Student: The target is a DIP1984 family protein from Gammaproteobacteria: MKLPEALLLRSDQQKKIISLKQRINANVLVQDGDQPSEDPNELLKQVFSLIQEFQKLSYAIHETNALTKLNDGRSLLALLTLRDEFVEQHKTLTAAISNTSRESCLLYTS

The starting binder is a nanobody: QVQLVESGGGLVQAGGSLRLSCAASESIFSLSAVGWFRQAPGPEREFVATILILLGMTYYRNSVKGRFTISRDNAKNTVYLQMNNMKPEDTAVYYCAAQEELRRPREEYYDYWGQGTQVTVSS

Backbone model:
């Protein structure tokens, strides 16, 4: 599973957990003489199982982020900084080319 | 198989505070809910408060909302009832009770019971 897909799944699981908690509230304190529309014990089992899946997925997301940093020796911040350096170098070179009117340098650096 | 032991009962003046403790003999994570009932002079134990152990969700009898707070300490296998702004009407024997499976907070749906602790609120 790719990281963006994992983040979407975790967000969906969180929404389902909130919904299950609200359904538990509605089914624990019903009026005398009324029956709960859903079994609160079954809802509790469902939310507990979903929380365990959420925790496993959250751990895997954290582990993927940590391994990405460790494997290449650089952080995501370092990679973004490097991209910004390339952007600045391109701007500087483009400005220098405009002063000298050299289009071949632009093709070489692009 | 779970044994529940209450403590913290006693005499308090009206407007005062008291904290009850319920220690479980085993991990409370084997239980769905732990709560408190009380029996004043009269035939029935009445629901006071309950907490869902895994989720921490709490439920209260309307007459104690805002005055009583139920909480849990997972490391100590203990559930607490903090009783503030106490009234003579709160005088009762307080019982800790637990459910293995989550049900409505009615006396007949609790599987384990403590021995009770007397709470007396003098005017």

Where do they meet?

Tutor: The binder's CDR2 and CDR3 cover a helical surface including target V28, L44 and F48, and reach the loop carrying target D32. Numbering is sequential along each chain. Nothing here has been made or tested; structures and outcomes are predictions.

Student: In the opening round, will L to P at position 55 let the binder engage the target more strongly?

Tutor: No, less strongly, by prediction. Binder L55 rests against target L44 and V47, whereas proline gives no reliable pose. Its shorter reach and constrained backbone may both hurt.

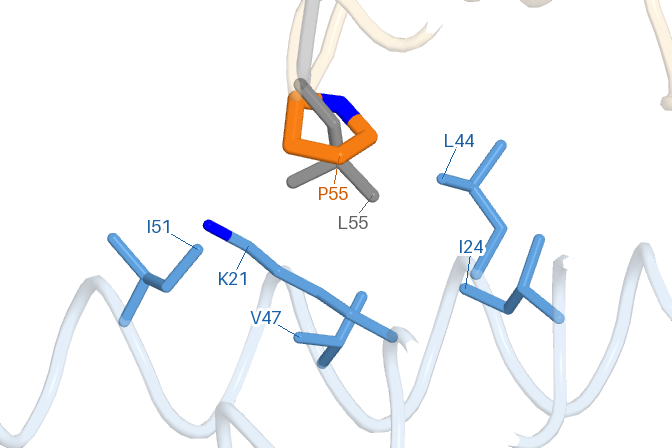
L to P at position 55 is overlaid near target L44 and V47, with the old side chain gray, the new orange and target residues blue. Here and below, any dashes link polar atoms that lie close in one sampled model; only those that persist from model to model count as bonds in the text.

Student: Is the interaction likely to be reinforced by Y to S at position 59?

Tutor: No, likely undermined. Binder Y59, in CDR2, hydrogen-bonds to target N25 and lies against N25, V28 and L29. Serine keeps a hydroxyl but probably cannot span that surface, and the modelled pose becomes uncertain.

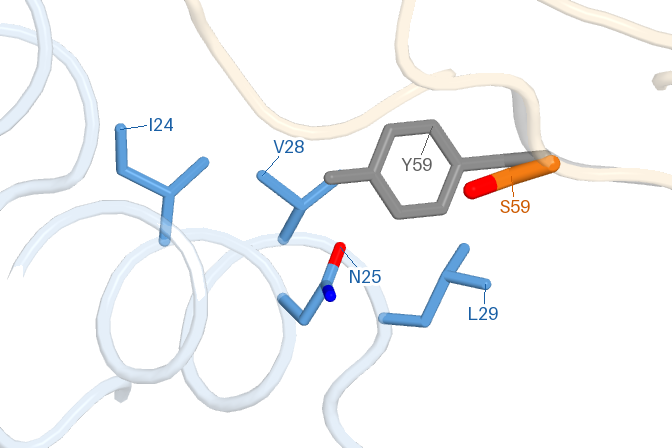
Y to S at position 59 is overlaid near target N25 and V28.

Student: Do S to A at position 32, Y to T at 59 and R to N at 103 improve binding?

Tutor: No, predicted binding worsens, with no dependable pose. Binder S32 and R103 only graze the target, so losing the tyrosine is the likeliest cause.

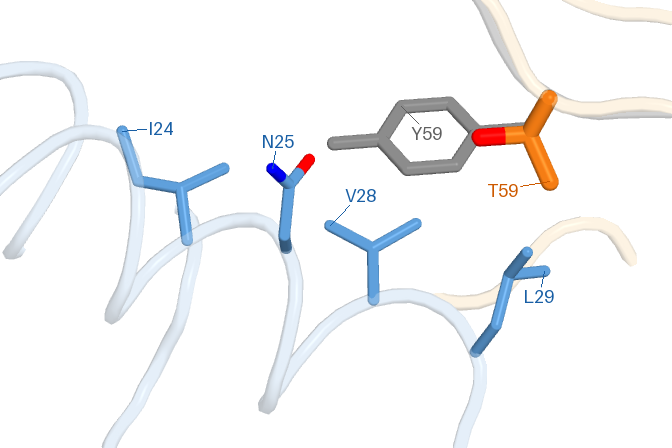
Y to T at position 59 is overlaid near target N25 and L29.

Student: Will Y to Q at position 59, E to N at 101 and R to K at 106 strengthen engagement?

Tutor: No, it is predicted to weaken. Besides the tyrosine's contacts, these mutations put at risk binder E101's packing against target N41 and binder R106's salt bridge to target D32. Placement is uncertain, and their effects cannot be separated.

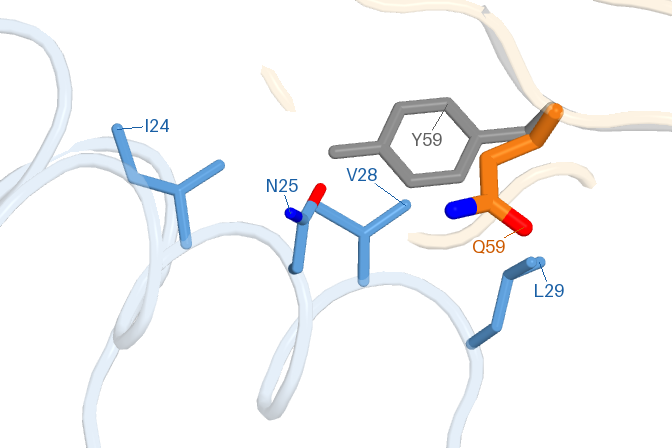
Y to Q at position 59 is overlaid near target N25 and V28.

Student: Are L to E at position 52 and L to Y at both 54 and 55 likely to reinforce the interaction?

Tutor: No, they are expected to undermine it, leaving no clear pose. These CDR2 leucines face target I24, F48 and the L44/V47 pair, respectively. That greasy surface may suit neither a charge nor bulky rings.

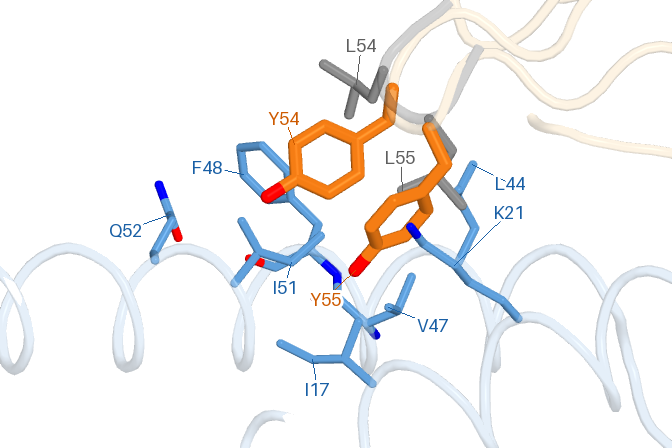
L to Y at positions 54 and 55 is overlaid near target L44, V47 and F48.

Student: Does L to M at position 102 improve binding?

Tutor: No, computed binding is worse. Binder L102, in CDR3, nestles among target V28, P40, N41 and L44, its backbone hydrogen-bonding to N41. Methionine yields no convincing pose; perhaps its flexible chain fits less snugly.

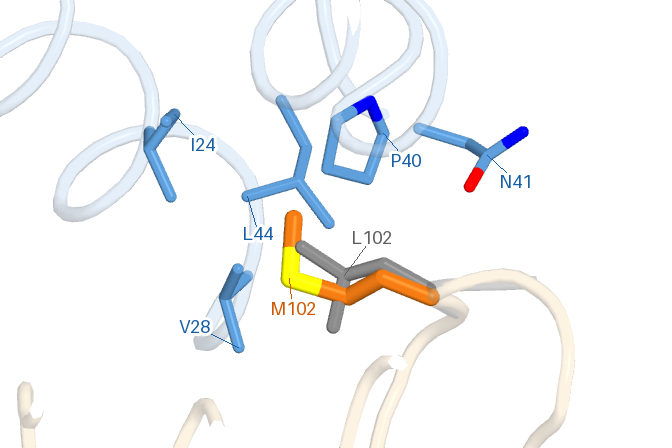
L to M at position 102 is overlaid near target V28, P40 and L44.

Student: Will L to I at position 54, L to F at 102 and R to K at 106 make the binder engage more strongly?

Tutor: No, about as strongly, by prediction, so the start remains the running best. In a shifted pose, binder I54 still meets target F48, and binder F102 keeps the hydrophobic contacts but loses target N41. Binder K106 only brushes target D32, while binder R104 gains a possibly compensating hydrogen bond to target V30's backbone.

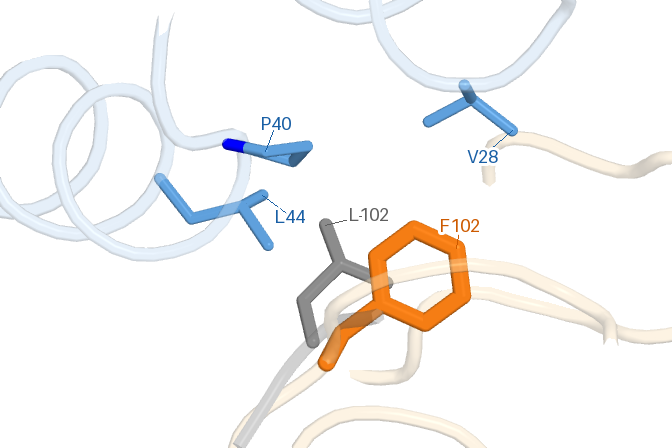
L to F at position 102 is shown with target V28, P40 and L44.

Student: Is Y to P at position 59 likely to reinforce the interaction?

Tutor: No, it likely undermines it, and the modelled placement is unreliable. Proline removes the aromatic surface and the hydroxyl available to target N25, and may distort the backbone.

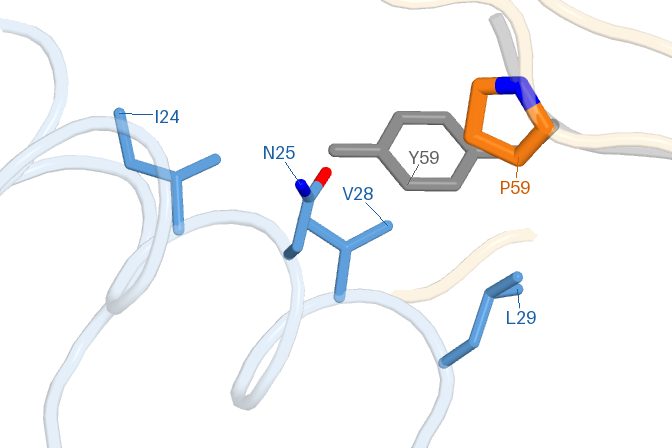
Y to P at position 59 is overlaid near target N25 and V28.

Student: Do S to Y at position 32, L to D at 52 and R to K at 104 improve binding?

Tutor: No, predicted binding worsens, without a settled pose. Binder R104 lies against target V30 and hydrogen-bonds to target D34's backbone, which lysine may not reproduce. Bulk in CDR1 or charge near target I24 could also hurt.

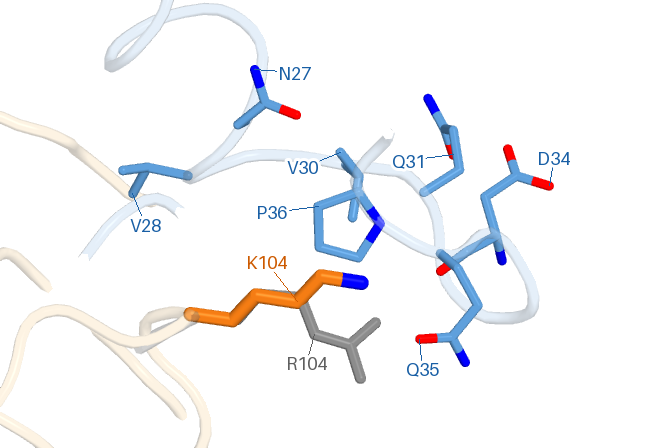
R to K at position 104 is overlaid near target V30 and D34.

Student: Will L to F at position 52 let the binder engage more strongly?

Tutor: No, less strongly, as modelled. Binder L52 hardly reaches target I24, yet enlarging it leaves the pose in doubt. The contacts don't explain this.

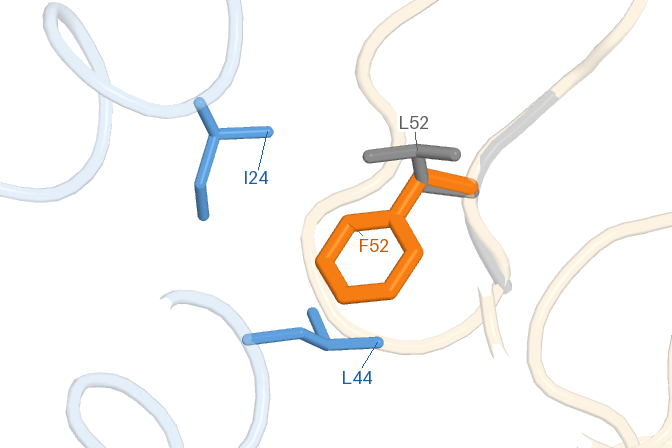
L to F at position 52 is overlaid near target I24 and L44.

Student: Is the interaction likely to be reinforced by R to K at position 103?

Tutor: No, it is predicted to stay as it is, and the mutation is dropped. The pose moves, trading glancing contact with target D39 and N41 for glancing contact with V28. Binder R106 adds packing against target D32, without evident benefit.

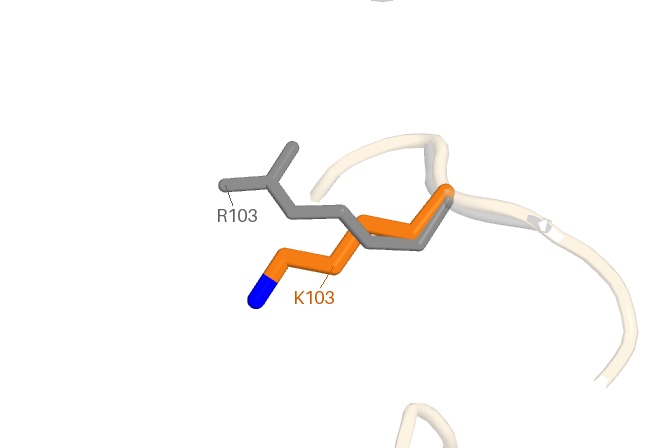
R to K at position 103 is shown with no target residue close enough to draw.

Student: Does R to M at position 106 improve binding?

Tutor: No, it makes predicted binding worse. Uncharged methionine cannot keep the salt bridge to target D32, which plausibly explains why no trustworthy pose emerges.

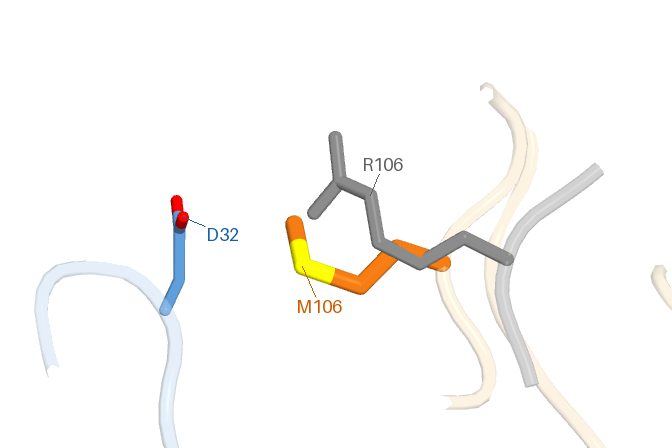
R to M at position 106 is shown with target D32.

Student: Will S to W at position 32, Y to F at 59 and L to S at 102 strengthen engagement?

Tutor: No, it is expected to weaken, and placement is unclear. Tryptophan may crowd target N41 and L44, phenylalanine lacks the hydroxyl for target N25, and serine gives up leucine's hydrophobic bulk. Any could contribute.

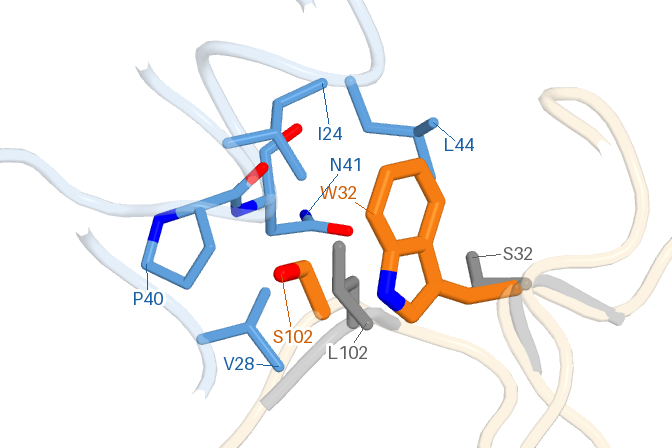
L to S at position 102 and S to W at 32 are overlaid near target N41 and L44.

Student: Is the interaction likely to be reinforced by P to V at position 105?

Tutor: Yes, the prediction is that it is reinforced, and this becomes the running best. Valine keeps proline's contact with target V28 and adds a backbone-to-backbone hydrogen bond with it, probably through the amide hydrogen proline lacks. Binder R104 also gains a hydrogen bond to target Q31's backbone.

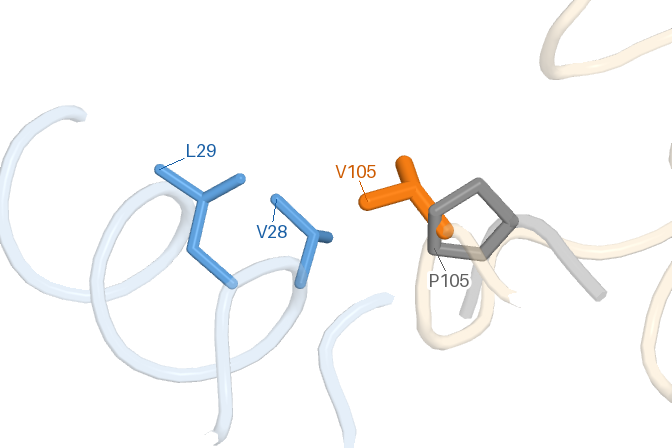
P to V at position 105 is shown with target V28 and L29.

Student: Does adding L to I at position 55 improve binding?

Tutor: Yes, as computed, and it carries forward. In the running best, binder L55 packs only against target L44; isoleucine also reaches V47, F48 and I51. Its branching seems to suit this hydrophobic helix face. The pose shifts, and binder R104 now meets target V28.

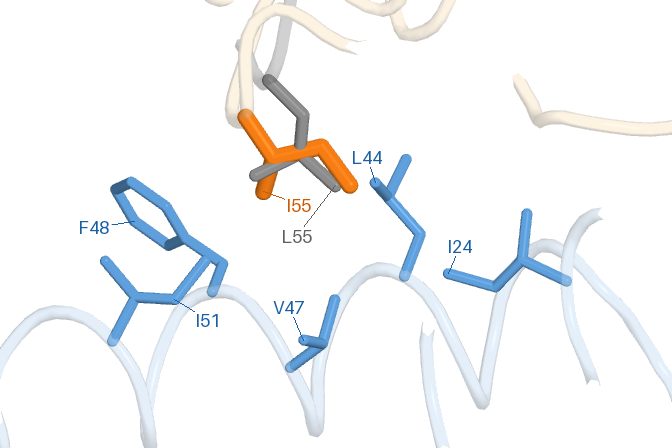
L to I at position 55 is shown with target L44, V47, F48 and I51.

Student: Will L to F at position 102, R to W at 104 and R to F at 106 let the binder engage more strongly?

Tutor: No, far less strongly, by prediction, with no credible pose. In the running best both arginines form salt bridges with target D32, which aromatics cannot. Since binder F102 appears in an earlier neutral round, the lost charges are the stronger suspects.

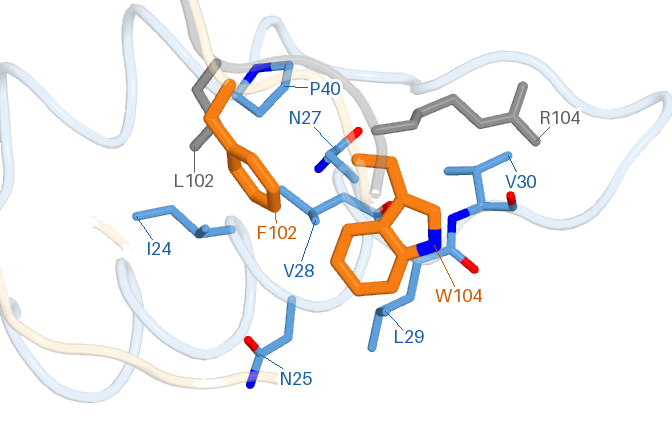
R to W at position 104 and L to F at 102 are overlaid near target V28, V30 and P40.

Student: Are E to R at position 100, V to L at 105 and R to K at 106 likely to reinforce the interaction?

Tutor: Yes, they are predicted to, and all join the running best. Binder L105 keeps the backbone bond to target V28 and restores packing there that valine has by now lost. Binder K106 retains the salt bridge to target D32 but not the packing, binder R104 leaves target V28, and position 100 makes no lasting contact either way. No single mutation can take the credit.

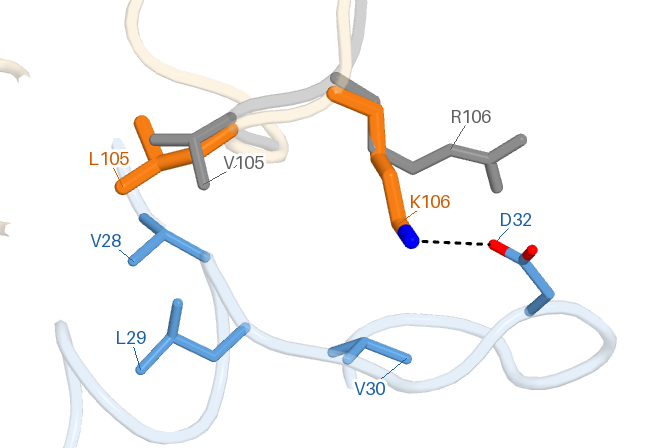
V to L at position 105 and R to K at 106 are shown with target V28 and D32.

Student: Does S to A at position 30 improve binding?

Tutor: No, it is predicted to be roughly neutral, so serine stays. The pose shifts, but neither residue at this CDR1 position steadily touches the target.

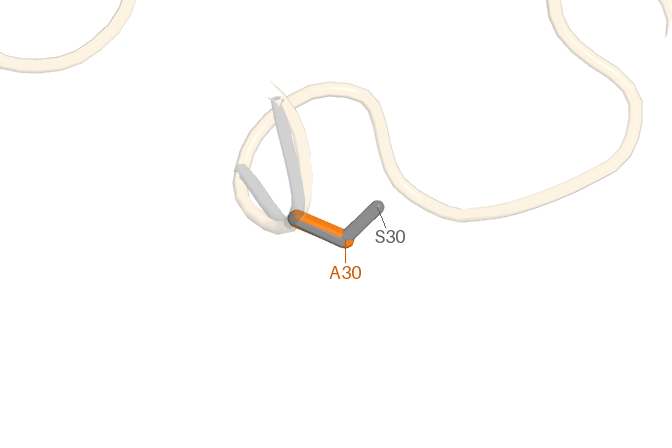
S to A at position 30 is shown with no target residue close enough to draw.

Student: Which design is best overall?

Tutor: This one, with a confidently modelled interface and far better predicted binding than the start: QVQLVESGGGLVQAGGSLRLSCAASESIFSLSAVGWFRQAPGPEREFVATILILIGMTYYRNSVKGRFTISRDNAKNTVYLQMNNMKPEDTAVYYCAAQRELRRLKEEYYDYWGQGTQVTVSS

It carries L to I at position 55, E to R at 100, P to L at 105 and R to K at 106.

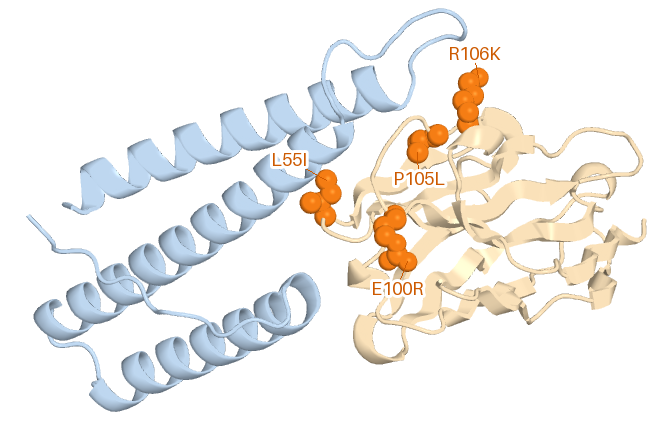
The final complex shows the target in pale blue, the binder in pale orange and the mutated side chains as orange spheres.

Student: What does this target want from a binder?

Tutor: The predictions favor aliphatic residues at binder 54 and 55, particularly isoleucine at 55, against the helix face from target L44 to I51. They favor tyrosine at binder 59 for target N25, V28 and L29, and leucine at binder 102 beside target P40 and L44, though phenylalanine passes in one combination. Binder 105 does best as a hydrophobic residue whose backbone can bond to target V28. Along the target loop, they favor keeping binder R104 and a positive charge at binder 106 for target D32.

They disfavor replacing binder Y59, proline at 55 or 105, phenylalanine at 52, methionine at 102, and stripping the positive charges that face target D32.